# Designing a nanobody against Pectinatus 5-formyltetrahydrofolate cyclo-ligase

Target sequence: MQNKKELRRMMLSSRRSLSSNERNIYSQSITANLINSNIYKEAAHIMAYAAMPDEVQTNMLLEKILADGKTLCIPYITDLKQGLMQAAIIKNINDLVIGTSNILTVSDNNKHYLAPEKLDLIIVPGVAFTPDKYRLGMGGGFYDRFLPQAFNAVYAGIFFSLQQVKTLPLDATDVPLDIIFTENHIWE

Starting nanobody, numbered sequentially: QVQLQESGGGLVQAGGSLRLSCAASGTTSSISVMGWYRQAPGKEREFVAAITSGDYEIYADSVKGRFTISRDNAKNTVYLQMNSLKPEDTAVYYCAVKLLYSRGLSRLAYWGQGTQVTVSS

Backbone model:
């Protein structure tokens, strides 16, 4: 069993092996699988991340959420060392700015939070996942601390299929996802 | 149908303690998260504490160090030990549980009816 740090390094290298074109095509397929699901169609208040270059790309998803008249929330880091974030409402994709840890988020001046229990759907990134819907994150624990507060939300992971592993070293703090979308399969 | 039975509320003097409990029944599905919310008169409901099936505890800043959440997985019961109570802790406290998703399960979240906690000065 590999430790989490070693596994993160290995899986990040694997994810970086995708070409930009492959990443875009797979991200579009993942987005299509998600937006065509009943989970997405029934959700009114959605938290979704603004993707880093090597993640599943979310630009189309973020635009679709707003175009569908749904409330879009972006992760806003409130304490980097403790791994704390909140769901910050955004009304226009063009309002995204570079924030803490160089992630795109809302500006400090425009932050308006939605209480986590009001979220219907949370889109969760990661480095690796298992078929029984555990994930390996970047190590900050932000989603593991946030998700338990969101009692009404479906926790939906989006991953490239190559991010699948057979097993993960699990900690007491690991919160399982409800569903996982990849470009070629939906794990429910 | 999941049912939640809350108990342990009441009237207490400032500085006192109460222990809330909430038992979940009516499901064969695993409960992934259990927790507590509260709502004071004229205010929005707010998060108090949550605990995962792996015993990871999460607290609102306003209760850290004073409240302790715990769960008994065999009984599907969550507890909230509230110490050093203050008048601003006065609220209806709601138990909440989230089931672990499985295929065919249409509803994951369940809420209790609430139990009143009143802290007099």
């Amino acid at each position: 069993m590999q430790n989490k740090k070693e596994l993160r390094r290995m899986m990040l290298s694997s994810r970086r092996s995708l070409s930009s074109n492959e990443r875009n095509i797979y991200s579009q397929s993942i987005t299509a699988n998600l937006i065509n699901s009943n989970i997405y169609k029934e959700a009114a208040h959605i938290m979704a991340y603004a993707a880093m270059p090597d993640e599943v790309q979310t630009n189309m998803l973020l635009e679709k959420i707003l175009a569908d008249g749904k409330t879009l929330c972006i992760p806003y880091i409130t304490d980097l060392k403790q791994g704390l974030m909140q769901a910050a409402i955004i009304k226009n994709i063009n309002d995204l700015v570079i924030g803490t840890s160089n992630i795109l988020t809302v500006s400090d001046n425009n932050k308006h939070y939605l209480a986590p229990e009001k979220l219907d759907l949370i889109i969760v990134p990661g480095v690796a996942f298992t078929p029984d819907k555990y994930r390996l994150g970047m190590g900050g624990g932000f989603y593991d601390r946030f998700l338990p507060q969101a009692f009404n939300a479906v926790y939906a992971g989006i991953f490239f299929s190559l991010q699948q592993v057979k097993t993960l070293p699990l900690d007491a703090t690991d919160v399982p996802l409800d569903i996982i979308f990849t470009e070629n399969h939906i794990w429910e | 149908q999941v049912q939640l039975q809350e108990s342990g509320g009441g009237l207490v003097q400032a500085g006192g303690s109460l222990r809330l409990s909430c038992a979940a029944s009516g499901t064969t599905s695993s409960i992934s998260v259990m927790g507590w919310y509260r709502q004071a008169p004229g205010k929005e409901r707010e998060f108090v504490a949550a605990i995962t099936s792996g015993d990871y505890e999460i607290y609102a800043d306003s209760v850290k160090g004073r409240f302790t959440i715990s769960r008994d997985n065999a009984k599907n019961t969550v507890y909230l030990q509230m110490n050093s109570l203050k008048p601003e802790d006065t609220a209806v406290y709601y138990c909440a549980v989230k089931l672990l998703y499985s295929r065919g399960l249409s509803r994951l979240a369940y809420w209790g009816q609430g139990t009143q906690v009143t802290v007099s000065s």

All structures and binding effects here are computed; none is measured.

## Trial 1

Problem: Summarise the predicted binding consequence of the nanobody replacements V33I and L108I.

Solution: Enhanced binding is predicted. In CDR1, the longer I33 keeps valine's contacts with target P148 and F151 and adds Y155. In CDR3, I108 trades a faint touch on target D178 for contact with V154. Either added hydrophobic contact could explain the gain. This variant becomes the current lead.

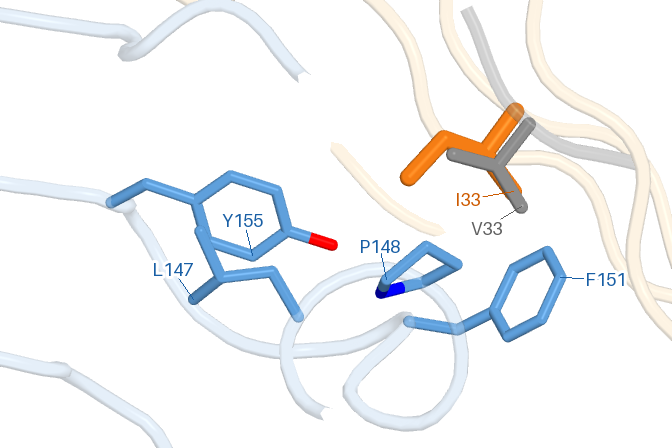
V33I near target P148, F151 and Y155, with the old side chain gray, the new one orange and target residues blue. Dashes in these pictures mark polar contacts in a single prediction; the text goes by what most predictions agree on, which may be fewer bonds.

## Trial 2

Problem: Sort T52S with K98L into one of three bins: stronger binder, weaker binder, or no change.

Solution: A much weaker binder is predicted, with no reliable placement on the target. CDR2's T52 starts out beside target P148, while CDR3's K98 lies against target F151 and Y155, hydrogen-bonds to the A153 backbone and forms a salt bridge with D178. Leucine can make neither polar link, a plausible cause, though T52S may contribute. Both are dropped.

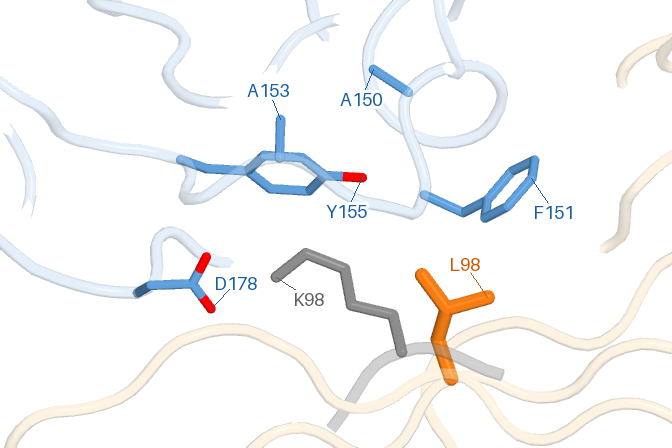
K98L among target F151, A153, Y155 and D178.

## Trial 3

Problem: Do Y101N and I108W leave binding unchanged?

Solution: No, predicted binding goes down. In CDR3, Y101 rests against target I39 and D178, whereas the small N101 only grazes K133 and E188. W108 picks up I39 and D178 alongside V154, but apparently does not make up for the missing ring. The current lead stays.

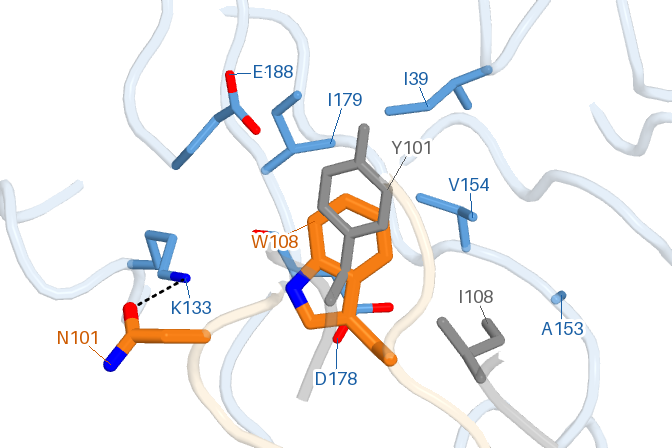
I108W and Y101N near target I39, V154, D178 and E188.

## Trial 4

Problem: What is the binding consequence of I33V with Y56D?

Solution: Predicted binding is essentially unaltered. V33 gives up target Y155, which suggests that contact is dispensable. In CDR2, D56 replaces tyrosine's packing against target T173 with a hydrogen bond, but brings its negative charge close to D174, so the effects may cancel. Neither replacement is kept.

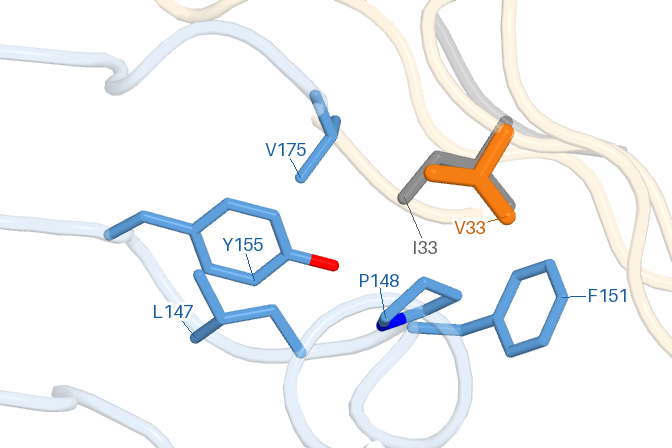
I33V beside target P148, F151 and Y155.

## Trial 5

Problem: Is the Y56L, I108N variant a stronger binder, a weaker one, or no different?

Solution: No real change is predicted. The contact at nanobody position 56 moves from target T173 to D144, and N108 exchanges hydrophobic contact with V154 for a hydrogen bond to D178. Both positions seem to allow some variety. The current lead stays.

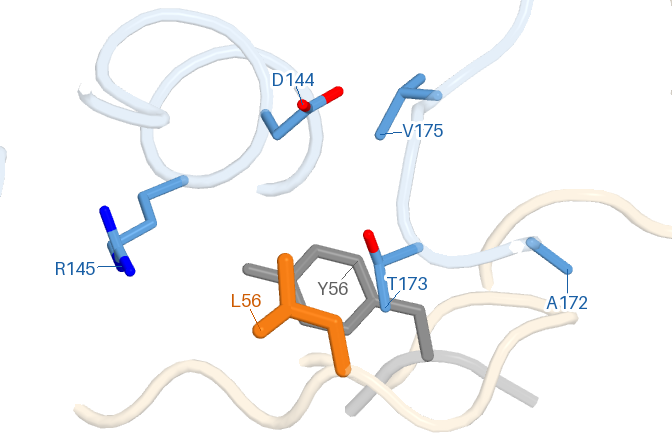
Y56L near target D144, R145 and T173.

## Trial 6

Problem: Does I58V with Y101W leave binding unchanged?

Solution: No, predicted binding goes up. CDR2's V58 touches target P148, just as isoleucine does. W101 keeps tyrosine's contacts with target I39 and D178, adds V154, I179 and E188, and hydrogen-bonds to D178 through its own backbone.

The broader ring is the likelier source of the gain, although it is not tested alone. Nanobody K98 and W111 lose their hydrogen bonds to target A153 and N152, so these appear expendable. This variant becomes the current lead.

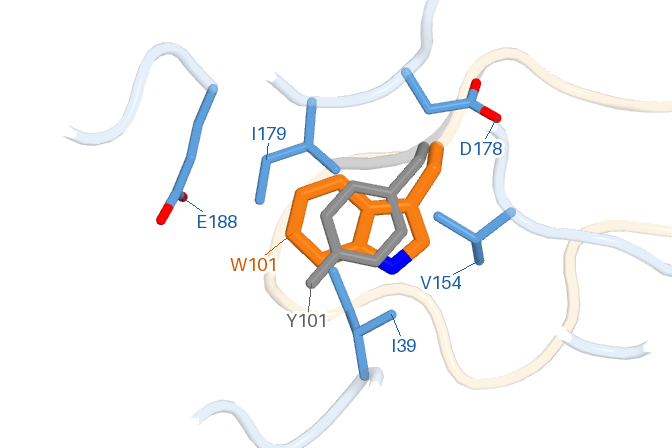
Y101W among target I39, V154, D178, I179 and E188.

## Trial 7

Problem: Summarise what K98W and W101R do to binding.

Solution: Predicted binding is greatly reduced, and the model cannot settle on a bound arrangement. Tryptophan at 98 cannot form lysine's salt bridge to target D178, and arginine at 101 puts a charge where the ring covers target I39, V154 and I179. Either could be costly, and both are discarded.

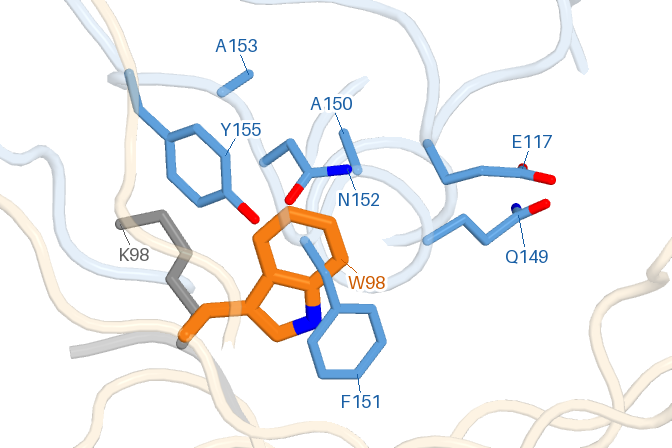
K98W overlaid on the current lead's pose, near target F151, A153 and Y155.

## Trial 8

Problem: Which bin fits Y56W with W101L: stronger, weaker, or no change?

Solution: Weaker, by prediction. W56 keeps target T173 and hydrogen-bonds to the D144 backbone, but loses tyrosine's contact with A172. L101 retains only its links to target D178, giving up I39, V154, I179 and E188. Leucine is probably too small to cover this patch. The current lead stays.

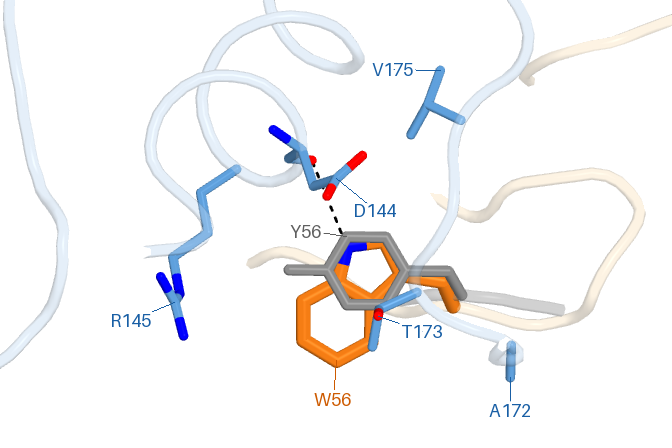
Y56W near target D144, A172 and T173.

## Trial 9

Problem: Is binding unchanged by K98F and W101V?

Solution: No, predicted binding falls sharply, and no dependable pose emerges. Phenylalanine might suit the aromatic target residues F151 and Y155, but it has no charge to offer D178. Valine also removes the broad ring at 101, so the two costs cannot be separated. Neither is kept.

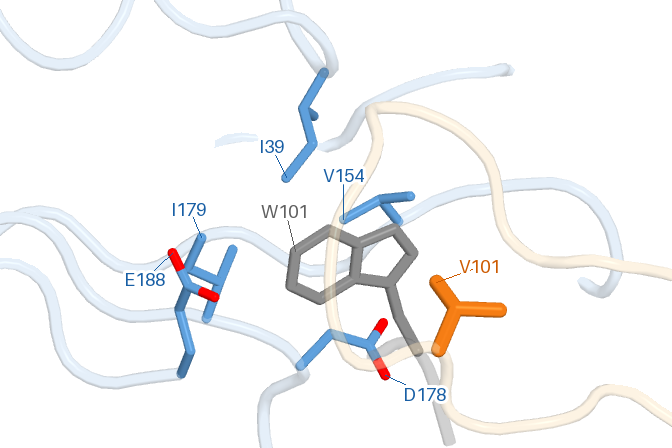
W101V overlaid on the current lead's pose, near target I39, V154 and D178.

## Trial 10

Problem: Sum up the effect of K98H with R103Y on binding.

Solution: Greatly reduced binding is predicted. H98 still lies against target F151 and Y155, and hydrogen-bonds to D178 and the F151 backbone, but histidine is mostly neutral and the salt bridge is gone. In CDR3, Y103 loses arginine's salt bridge to target E188 and finds no lasting partner. Hydrogen bonds seem a poor substitute for these charge pairs. The current lead stays.

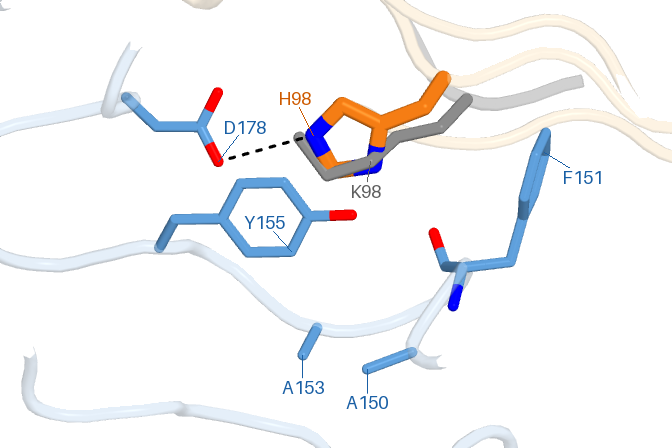
K98H among target F151, Y155 and D178.

## Trial 11

Problem: Sort I33L with M34L as stronger, weaker, or no change.

Solution: No appreciable change is predicted. L33 holds target P148 and F151 while letting go of Y155. Its CDR1 neighbour at 34 only brushes F151, whether methionine or leucine, so little is probably at stake there. Neither replacement is carried forward.

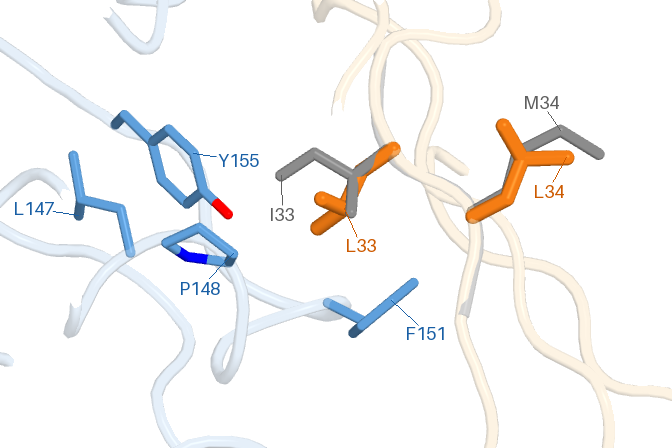
I33L and M34L near target P148, F151 and Y155.

## Trial 12

Problem: Do G35I and I108Y leave binding as it is?

Solution: No, predicted binding drops steeply. In CDR1, I35 presses against target F151, which glycine hardly reaches, while nanobody I33 and A50 lose their hold on that ring. Y108 keeps target V154 and adds contacts with N152 and A153, including a hydrogen bond to the N152 backbone. The extra bulk may disturb the fit around F151. Both are dropped.

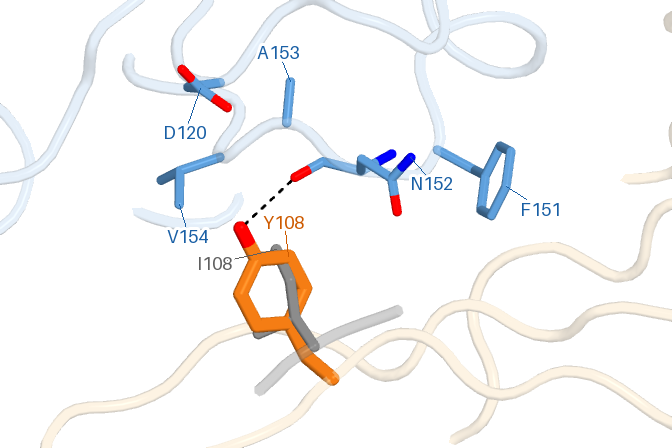
I108Y beside target N152, A153 and V154.

## Trial 13

Problem: What is the binding consequence of R103F with A109R?

Solution: Predicted binding is greatly reduced. F103 forfeits the salt bridge to target E188 and has no stable contact. In CDR3, R109 keeps alanine's contact with target N152, reaches F151 and hydrogen-bonds to the F151 and A153 backbones, but nanobody A50 loses F151. The missing charge pair, crowding or both may be responsible. The current lead stays.

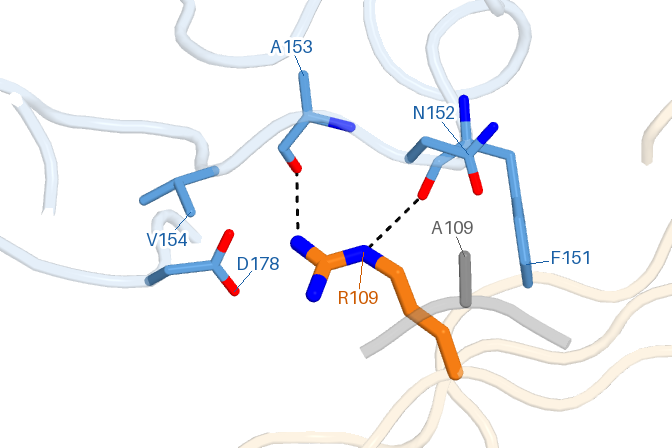
A109R near target F151, N152 and A153.

## Trial 14

Problem: Is I33L with G54L stronger, weaker, or no different?

Solution: About the same, by prediction. L33 again keeps target P148 and F151 without Y155. In CDR2, G54 skims target A172, whereas L54 reaches Y134 and L170. Nearby, nanobody Y56 trades target D144 and A172 for V175, perhaps offsetting any benefit. Neither replacement is kept.

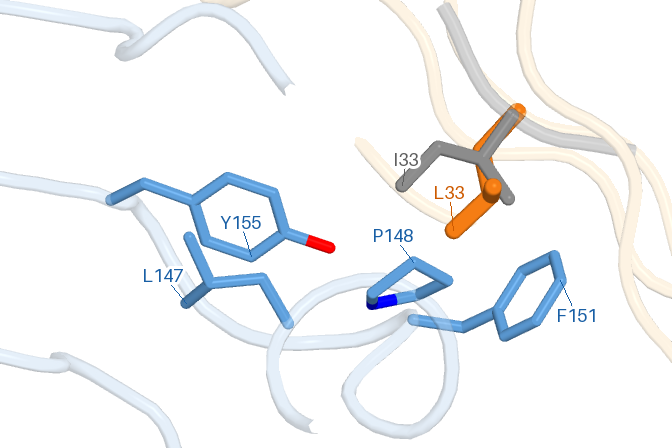
I33L near target L147, P148, F151 and Y155.

## Trial 15

Problem: Does T52L with L100M leave binding unchanged?

Solution: Yes, predicted binding is roughly unchanged. L52 firms up threonine's slight contacts with target P148 and V175, and CDR3's M100 sits more closely against target D178 than leucine does. The contacts do not explain why this brings no gain. The current lead stays.

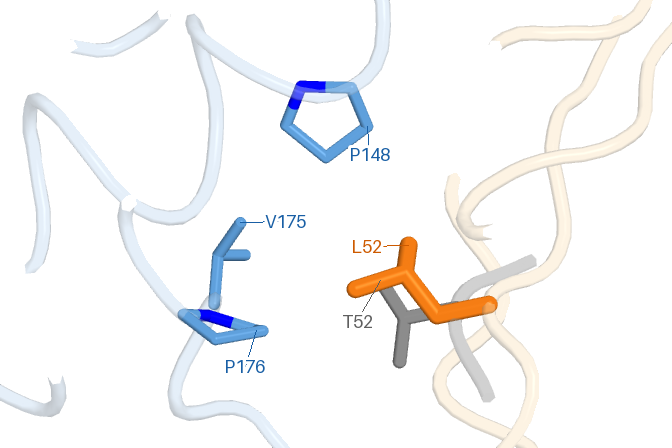
T52L beside target P148, V175 and P176.

## What this target wants

The best design comes from trial 6 and carries V33I, I58V, Y101W and L108I. It is predicted to bind far better than the starting nanobody, with a confidently modelled interface.

Final sequence: QVQLQESGGGLVQAGGSLRLSCAASGTTSSISIMGWYRQAPGKEREFVAAITSGDYEVYADSVKGRFTISRDNAKNTVYLQMNSLKPEDTAVYYCAVKLLWSRGLSRIAYWGQGTQVTVSS

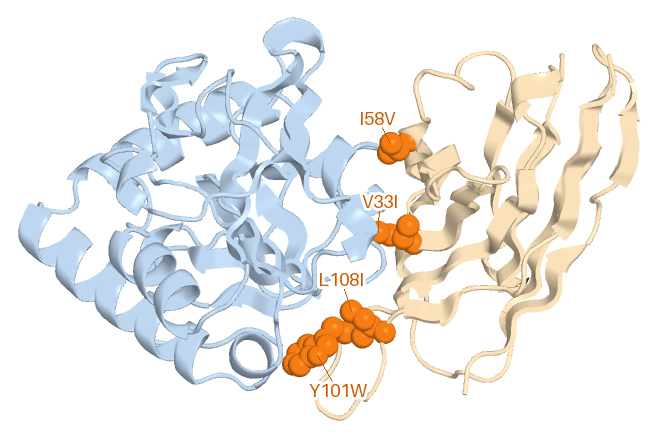
The final complex, with the target pale blue, the nanobody pale orange and side chains that differ from the start as orange spheres.

Because replacements come in pairs, preferences at single positions are inferences. The predictions favor a snug hydrophobic surround for target P148 and F151, supplied by nanobody I33, Y37, A50, V58 and A96. They also favor a broad aromatic side chain at 101, with tryptophan covering target I39, V154 and I179. Positive charges belong at 98 and 103, where lysine pairs with target D178 and arginine with E188. Every variant that replaces either is predicted to bind far worse.

Nanobody position 33 accepts valine, isoleucine or leucine, and 52, 54, 56 and 100 tolerate some change without a net gain. The predictions argue against shrinking 101, removing either CDR3 salt bridge, placing large aromatics at 108, or adding bulk at 35 or 109 beside target F151.